Reading a nanobody interface on a bacterial acetyltransferase, one mutant at a time

The target is ribosomal-protein-alanine N-acetyltransferase from bacteria, an enzyme that acetylates the N-terminal alanine of a ribosomal protein; the chain shown may be one domain of it. The binder is a nanobody of 113 residues. Both chains are numbered sequentially from their first residue.

Target sequence: MVIRETERLVLRELAPGDAVELFRIYSDPEVMRFMGAGPVSVEQERAGIESHIQNSYARHGYGLWGVVERESGTLIGRCGLLSCELHARAETEISYLLDRPYWRQGYASEACRAIMSMAFDELRLPRLLAFVAPANVASRRVAERLGCRQIGEAQYKQFGVVELFEGLRVEG

Starting binder sequence: QVQLQESGGGLVQPGGSLRLSCAASGTVLVYNAMGWYRQAPGKERELVASISGRGFTDYAESVEGRFTISRDNVKNTLYLQMNSLKPEDTAMYYCRDNTSDSWGQGTQVTVSS

The structures here, and every effect on binding, are a prediction model's reasonable guesses; nothing was measured.

The site combines target helix residues such as Y26, E45, N55 and R59, strand residues such as E85, E93, F131 and Y156, and the loop from F34 to V40. It offers greasy patches, acidic side chains and a few basic ones. On the binder, CDR1 (V28, V30, Y31) lies along the helices and part of the loop, CDR2 (R54, F56, D58) reaches the strands and loops, and CDR3 (N98 to S100) meets E85 and the helix around N55 to H60. The starting design is the first baseline. Each mutant is made from the current baseline and replaces it only if predicted to bind better.

1. Tighter or looser binding after F56T, in CDR2? Looser, by prediction, so the baseline stands. In the baseline, F56 packs against the target's F131, Y156 and V162. The model can't place T56 with confidence. A likely reason is that threonine is too small and too polar to replace an aromatic ring among greasy neighbors.

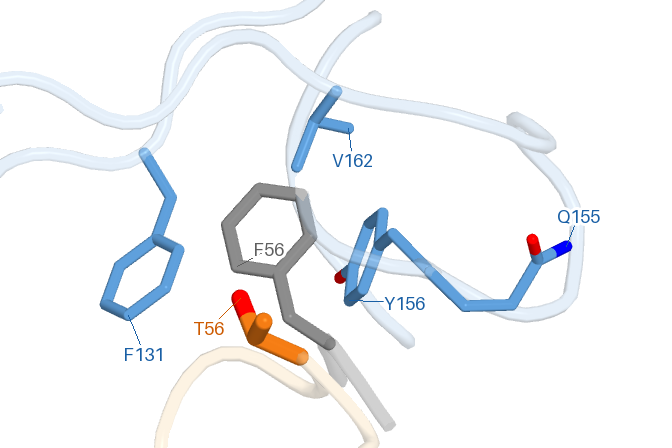
Close-up of F56T with the target's F131, Q155, Y156 and V162; the old side chain is gray, the new one orange and the target's residues blue. Only one of the repeated predictions is pictured each time, with dashes for its possible hydrogen bonds; the text follows the consensus of the predictions, so the two can differ.

2. Does pairing V28N in CDR1 with S100W in CDR3 improve binding to the target? No, it is predicted to make binding much worse, and the baseline stays. V28 nestles against the target's A47, G48 and S51, and its backbone hydrogen-bonds to S51. S100 sits against N55, with a backbone hydrogen bond to R59. Neither new side chain gets a reliable placement. Tryptophan may simply be too large for serine's place, but the two edits came together, so the blame can't be divided.

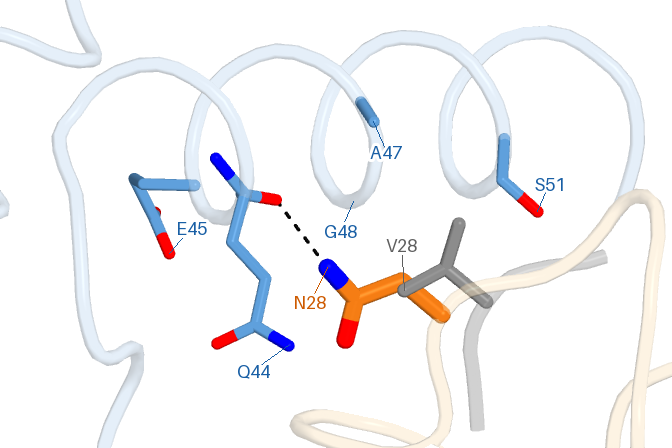
Close-up of V28N with the target's Q44, E45, A47, G48 and S51.

3. Suppose S52Y in CDR2 and D101Y in CDR3 were present. Would this binder become a poorer binder of the target? Yes, a poorer one is expected, and the baseline is kept. Both old residues only graze the target. The new ones touch more of it: Y52 lies on C84 and F131, and Y101 on R59 and H60. Elsewhere, though, V30 loses its packing on P39, Y31 its hydrogen bond to Y26, and R54 its packing on S95. Perhaps the added bulk disturbs contacts that were worth more.

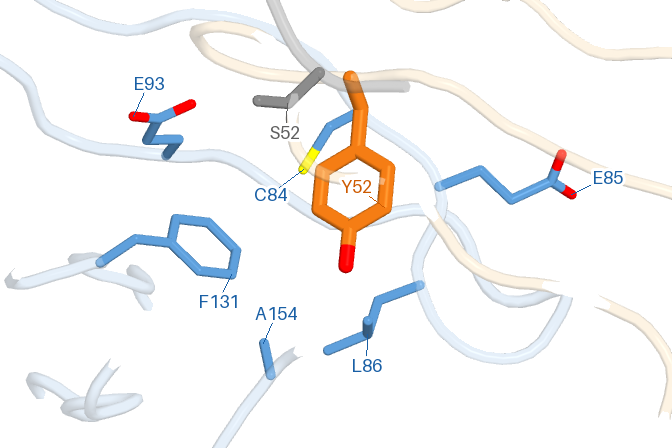
Close-up of S52Y with the target's C84, E85, L86, E93, F131 and A154.

4. Is the pair V30P (CDR1) and D58W (CDR2) expected to be affinity-enhancing or affinity-reducing? Expected to be reducing; the baseline holds. V30 packs on the target's G38 and P39, while the side chain of D58 hydrogen-bonds to the backbone of H87. The model is unsure where either replacement goes. One plausible cost is that tryptophan lacks the carboxylate D58 uses, though the mutant can't separate that from the effect of proline.

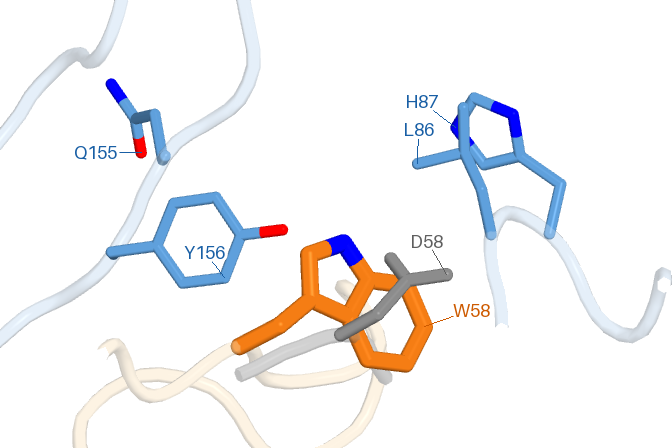
Close-up of D58W with the target's L86, H87, Q155 and Y156.

5. Should D58N (CDR2) and S100Y (CDR3) go into the affinity-maturation round together? No; they seem to undermine binding badly, according to the prediction, and the baseline is unchanged. D58 again loses its modelled bond to the backbone of H87, and S100 its packing on N55 and its backbone bond to R59, with no dependable pose for either new residue. As with tryptophan in the second mutant, a large ring at position 100 may be too big for the space, but D58N could share the blame.

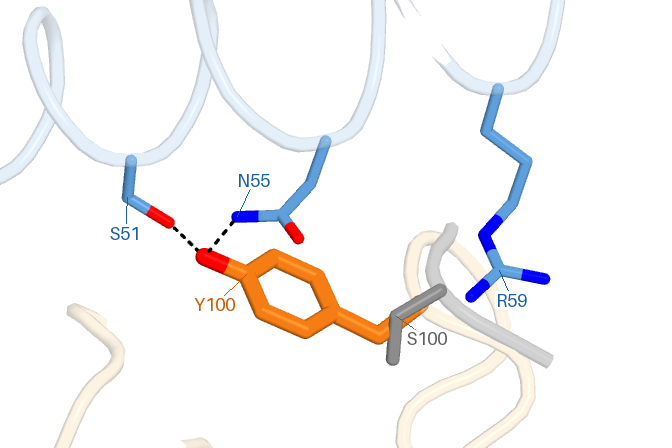
Close-up of S100Y with the target's S51, N55 and R59.

6. Tighter or looser binding after V30S in CDR1 and R54F in CDR2? Neither, really: the prediction is about level, and the baseline stays. S30 keeps no lasting contact with the target. R54 had a salt bridge with E93, packing on M35 and S95, and hydrogen bonds to G36 and F131; F54 instead packs on L64, L82, E93 and S95. F56 also gains L86 and A154, while Y31 loses its packing on E45 and N73 its bond to the backbone of G38. Greasy contact may roughly repay the lost charge pairing.

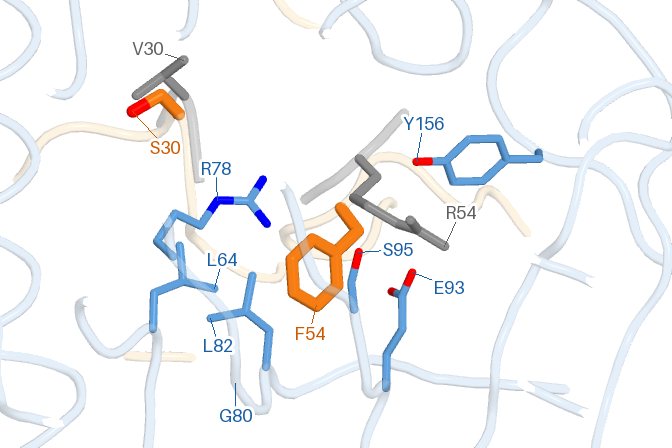
Close-up of R54F and V30S with the target's L64, R78, G80, L82, E93, S95 and Y156.

7. Does V30A in CDR1 with D58N in CDR2 improve binding to the target? No, it is predicted to make binding worse, and the baseline remains. V30 gives up its packing on G38 and P39, D58 its bond to the backbone of H87, and neither new residue is placed with confidence. Asparagine can still hydrogen-bond but has no negative charge, which may matter here. The contacts don't settle which edit does the harm.

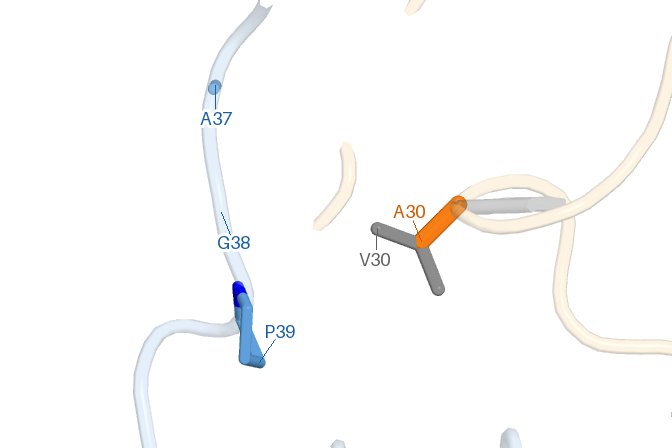
Close-up of V30A with the target's A37, G38 and P39.

8. Suppose G26N (CDR1) and F56N (CDR2) were present. Would this binder become a poorer binder of the target? Yes, a poorer one by prediction, so the baseline stands. G26 had a backbone hydrogen bond to N55, and F56 its packing on F131, Y156 and V162. The new residues have no trustworthy pose. Asparagine is polar where F56 meets a mostly greasy surface, a probable handicap, as with threonine in the first mutant.

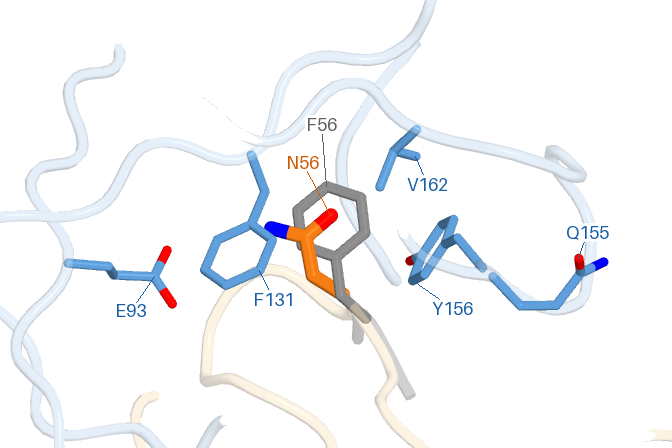
Close-up of F56N with the target's E93, F131, Q155, Y156 and V162.

9. Is S50R, in CDR2, expected to be affinity-enhancing or affinity-reducing? Expected to be reducing, and the baseline is kept. Yet S50 merely brushes the target's E85, whereas the side chain of R50 hydrogen-bonds to that residue's backbone. The listed contacts therefore don't explain the loss. The size of arginine may carry a cost that they don't show.

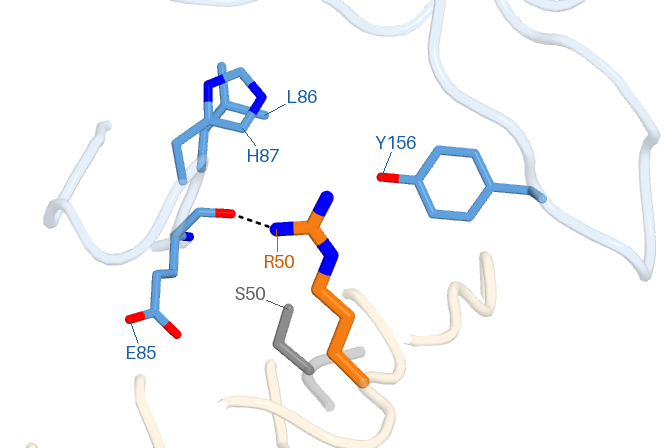
Close-up of S50R with the target's E85, L86, H87 and Y156.

10. Should R96H, in CDR3, go into the affinity-maturation round? Optional; binding seems unaffected in the prediction, and the baseline stays. R96 has only a glancing contact with E85, and H96 has no lasting one. Nearby, T99 gains packing on N55 while G26 loses its backbone bond to the same residue. With so little at stake at position 96, a level result is unsurprising.

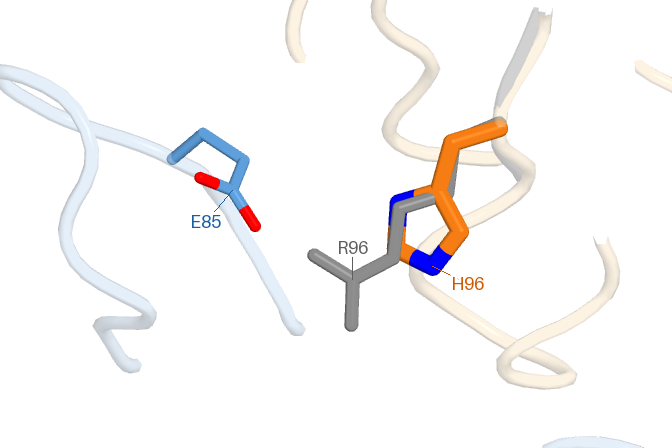
Close-up of R96H with the target's E85.

11. Tighter or looser binding after R54L, in CDR2? Neither, really, by prediction; the baseline is unchanged. The arginine's salt bridge with E93 disappears, as do its hydrogen bonds to G36 and F131. L54 packs on M35 and E93 and makes a backbone hydrogen bond to Y156. T99 again gains N55 as G26 lets go of it. As with F54, a greasy side chain seems able to stand in for the arginine here.

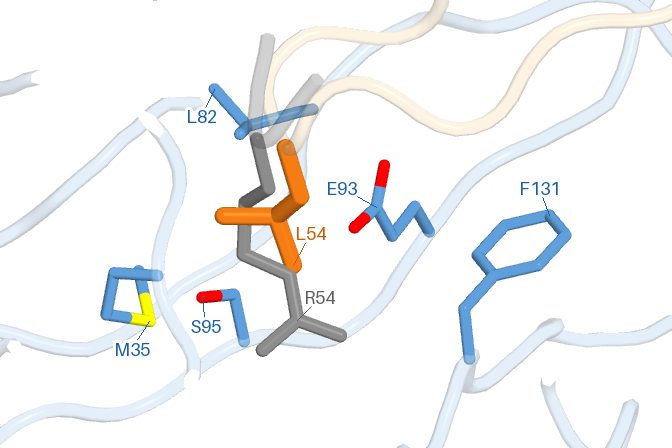
Close-up of R54L with the target's M35, L82, E93, S95 and F131.

12. Does V30I in CDR1 with D101E in CDR3 improve binding to the target? Yes, it is predicted to, and this mutant becomes the baseline. I30 keeps the valine's packing on G38 and P39. D101 only skimmed R59, while E101 packs on R59 and H60 and forms a salt bridge with R59. R54 loses its packing on S95. Glutamate's extra length probably helps it reach the arginine, although the two edits were not tested apart.

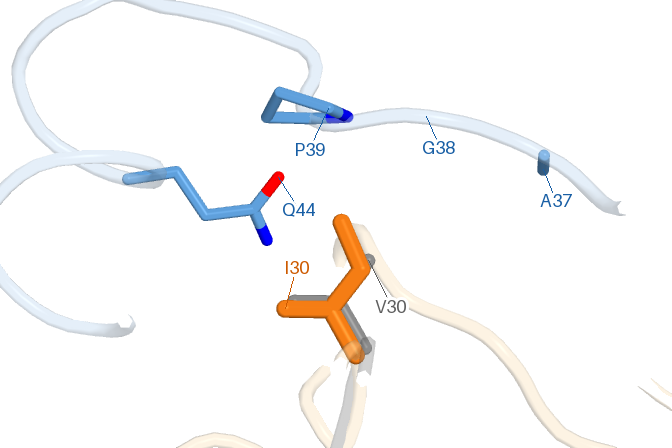
Close-up of V30I with the target's A37, G38, P39 and Q44.

13. Suppose G55D, in CDR2, were present. Would this binder become a poorer binder of the target? No, a better one is predicted, and it is the new baseline. G55 scarcely meets Y156. D55 packs on G36 and K157, pairs its charge with K157, and hydrogen-bonds to the backbone of A37. T27 also gains a bond to N55 and T68 packing on Q158, while I30 loses G38. A negative charge near a lysine is a sensible source of the gain, and here no second edit clouds the credit.

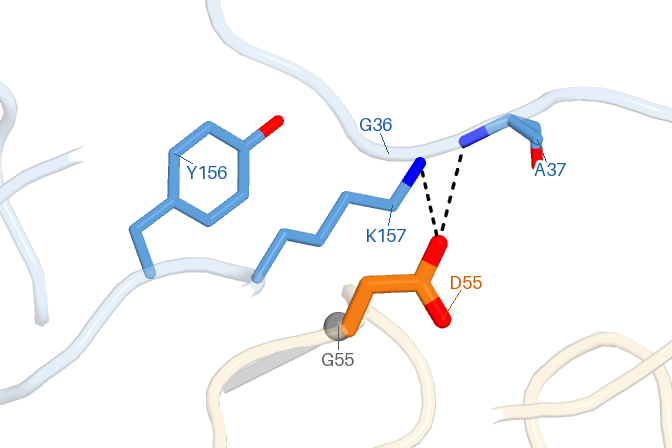
Close-up of G55D with the target's G36, A37, Y156 and K157.

14. Is the pair N32D (CDR1) and N98I (CDR3) expected to be affinity-enhancing or affinity-reducing? Expected to be enhancing, so this mutant takes over as the baseline. N32 had no lasting contact; D32 hydrogen-bonds to N55. N98 grazed H60 and E85; I98 packs on E85. Y31 also gains packing on E45, G48 and H52, while V28 loses S51, A33 loses S83 and V74 loses V40. The new contacts may outweigh the lost ones, but neither edit can claim the gain alone.

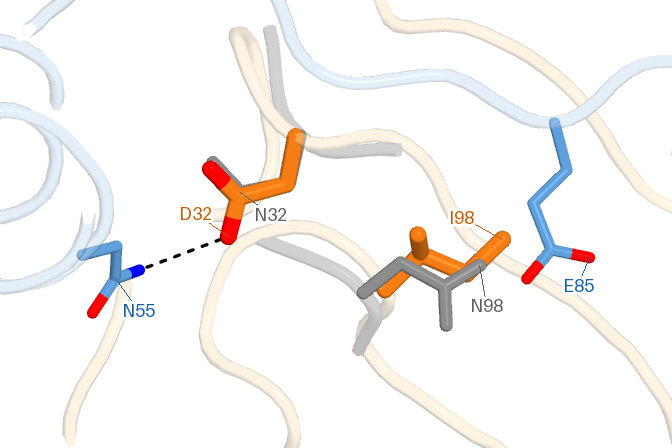
Close-up of N98I and N32D with the target's N55 and E85.

15. Should R54F (CDR2) and E101G (CDR3) go into the affinity-maturation round? No; they seem to undermine binding, by prediction, and the baseline holds. R54 now packs on M35 and L82 and pairs with E93. F54 packs on Y26, M35, L64 and R78, with a backbone bond to G36. G101 only skims R59, where E101 had a salt bridge. T57 gains a bond to the backbone of Q155, and D32 loses N55. Glycine has no charge to offer R59, a likely part of the loss, since R54F came out level in its earlier pairing.

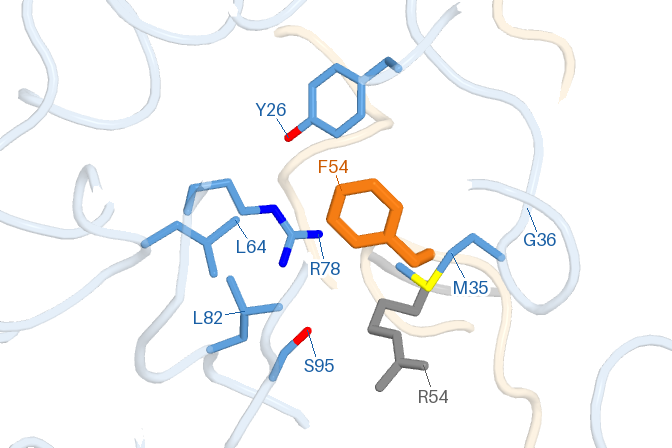
Close-up of R54F with the target's Y26, M35, G36, L64, R78, L82 and S95.

16. Tighter or looser binding after I30F in CDR1 and T57V in CDR2? Looser, the model predicts, and the baseline stays. I30 packs on Q44 and G48; F30 moves to P39. V57 keeps the backbone pairing with Q155 and packs on it too. V28 gains Q44 and R54 gains S95, but T27 loses its bond to S51, Y31 its bond to Y26, and D32 its bond to N55. The larger ring at position 30 may unsettle its CDR1 neighbors, though T57V can't be cleared.

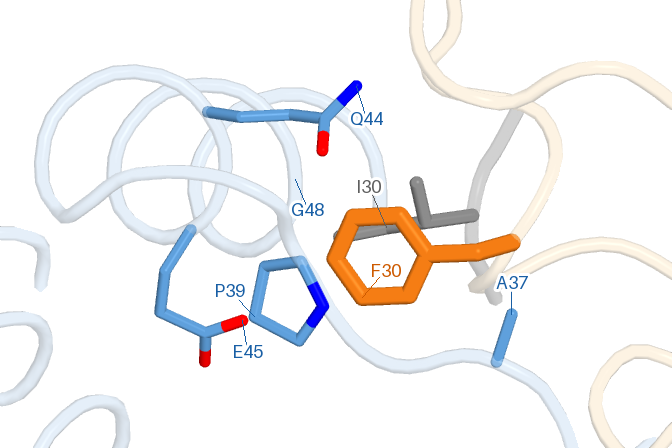
Close-up of I30F with the target's A37, P39, Q44, E45 and G48.

The best design overall is therefore the mutant with N32D and N98I, which also carries V30I, D101E and G55D. It is predicted to bind far better than the starting design.

Final binder sequence: QVQLQESGGGLVQPGGSLRLSCAASGTVLIYDAMGWYRQAPGKERELVASISGRDFTDYAESVEGRFTISRDNVKNTLYLQMNSLKPEDTAMYYCRDITSESWGQGTQVTVSS

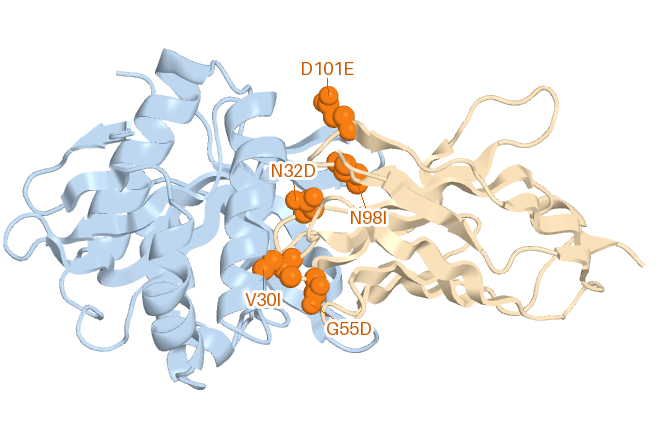
The whole final complex, target pale blue and binder pale orange, with the side chains that differ from the start as orange spheres.

What does this target want from a binder? The predictions favor an aromatic side chain at position 56, against F131, Y156 and V162; both polar replacements lose, one of them tested alone. They favor acid at two places: D55, near the loop at G36 and A37, and E101, facing R59. The evidence for D55 is the cleaner, though its salt bridge with K157 is absent from the final model, where its bond to A37 remains. D58, bonded to the backbone of H87, is best left alone: every mutant that changes it loses, always with a partner edit.

At position 30, a medium-sized greasy residue such as isoleucine looks suitable, while proline, alanine and phenylalanine all appear in losing pairs. Position 100 seems to want a small residue, since both large rings there coincide with heavy losses. D32 and I98 look useful as a pair. Position 54 is tolerant: arginine can pair with E93, but leucine does about as well. Finally, extra contact is not enough by itself. The tyrosines at 52 and 101 and the arginine at 50 all gain contacts, yet their mutants are predicted to bind worse.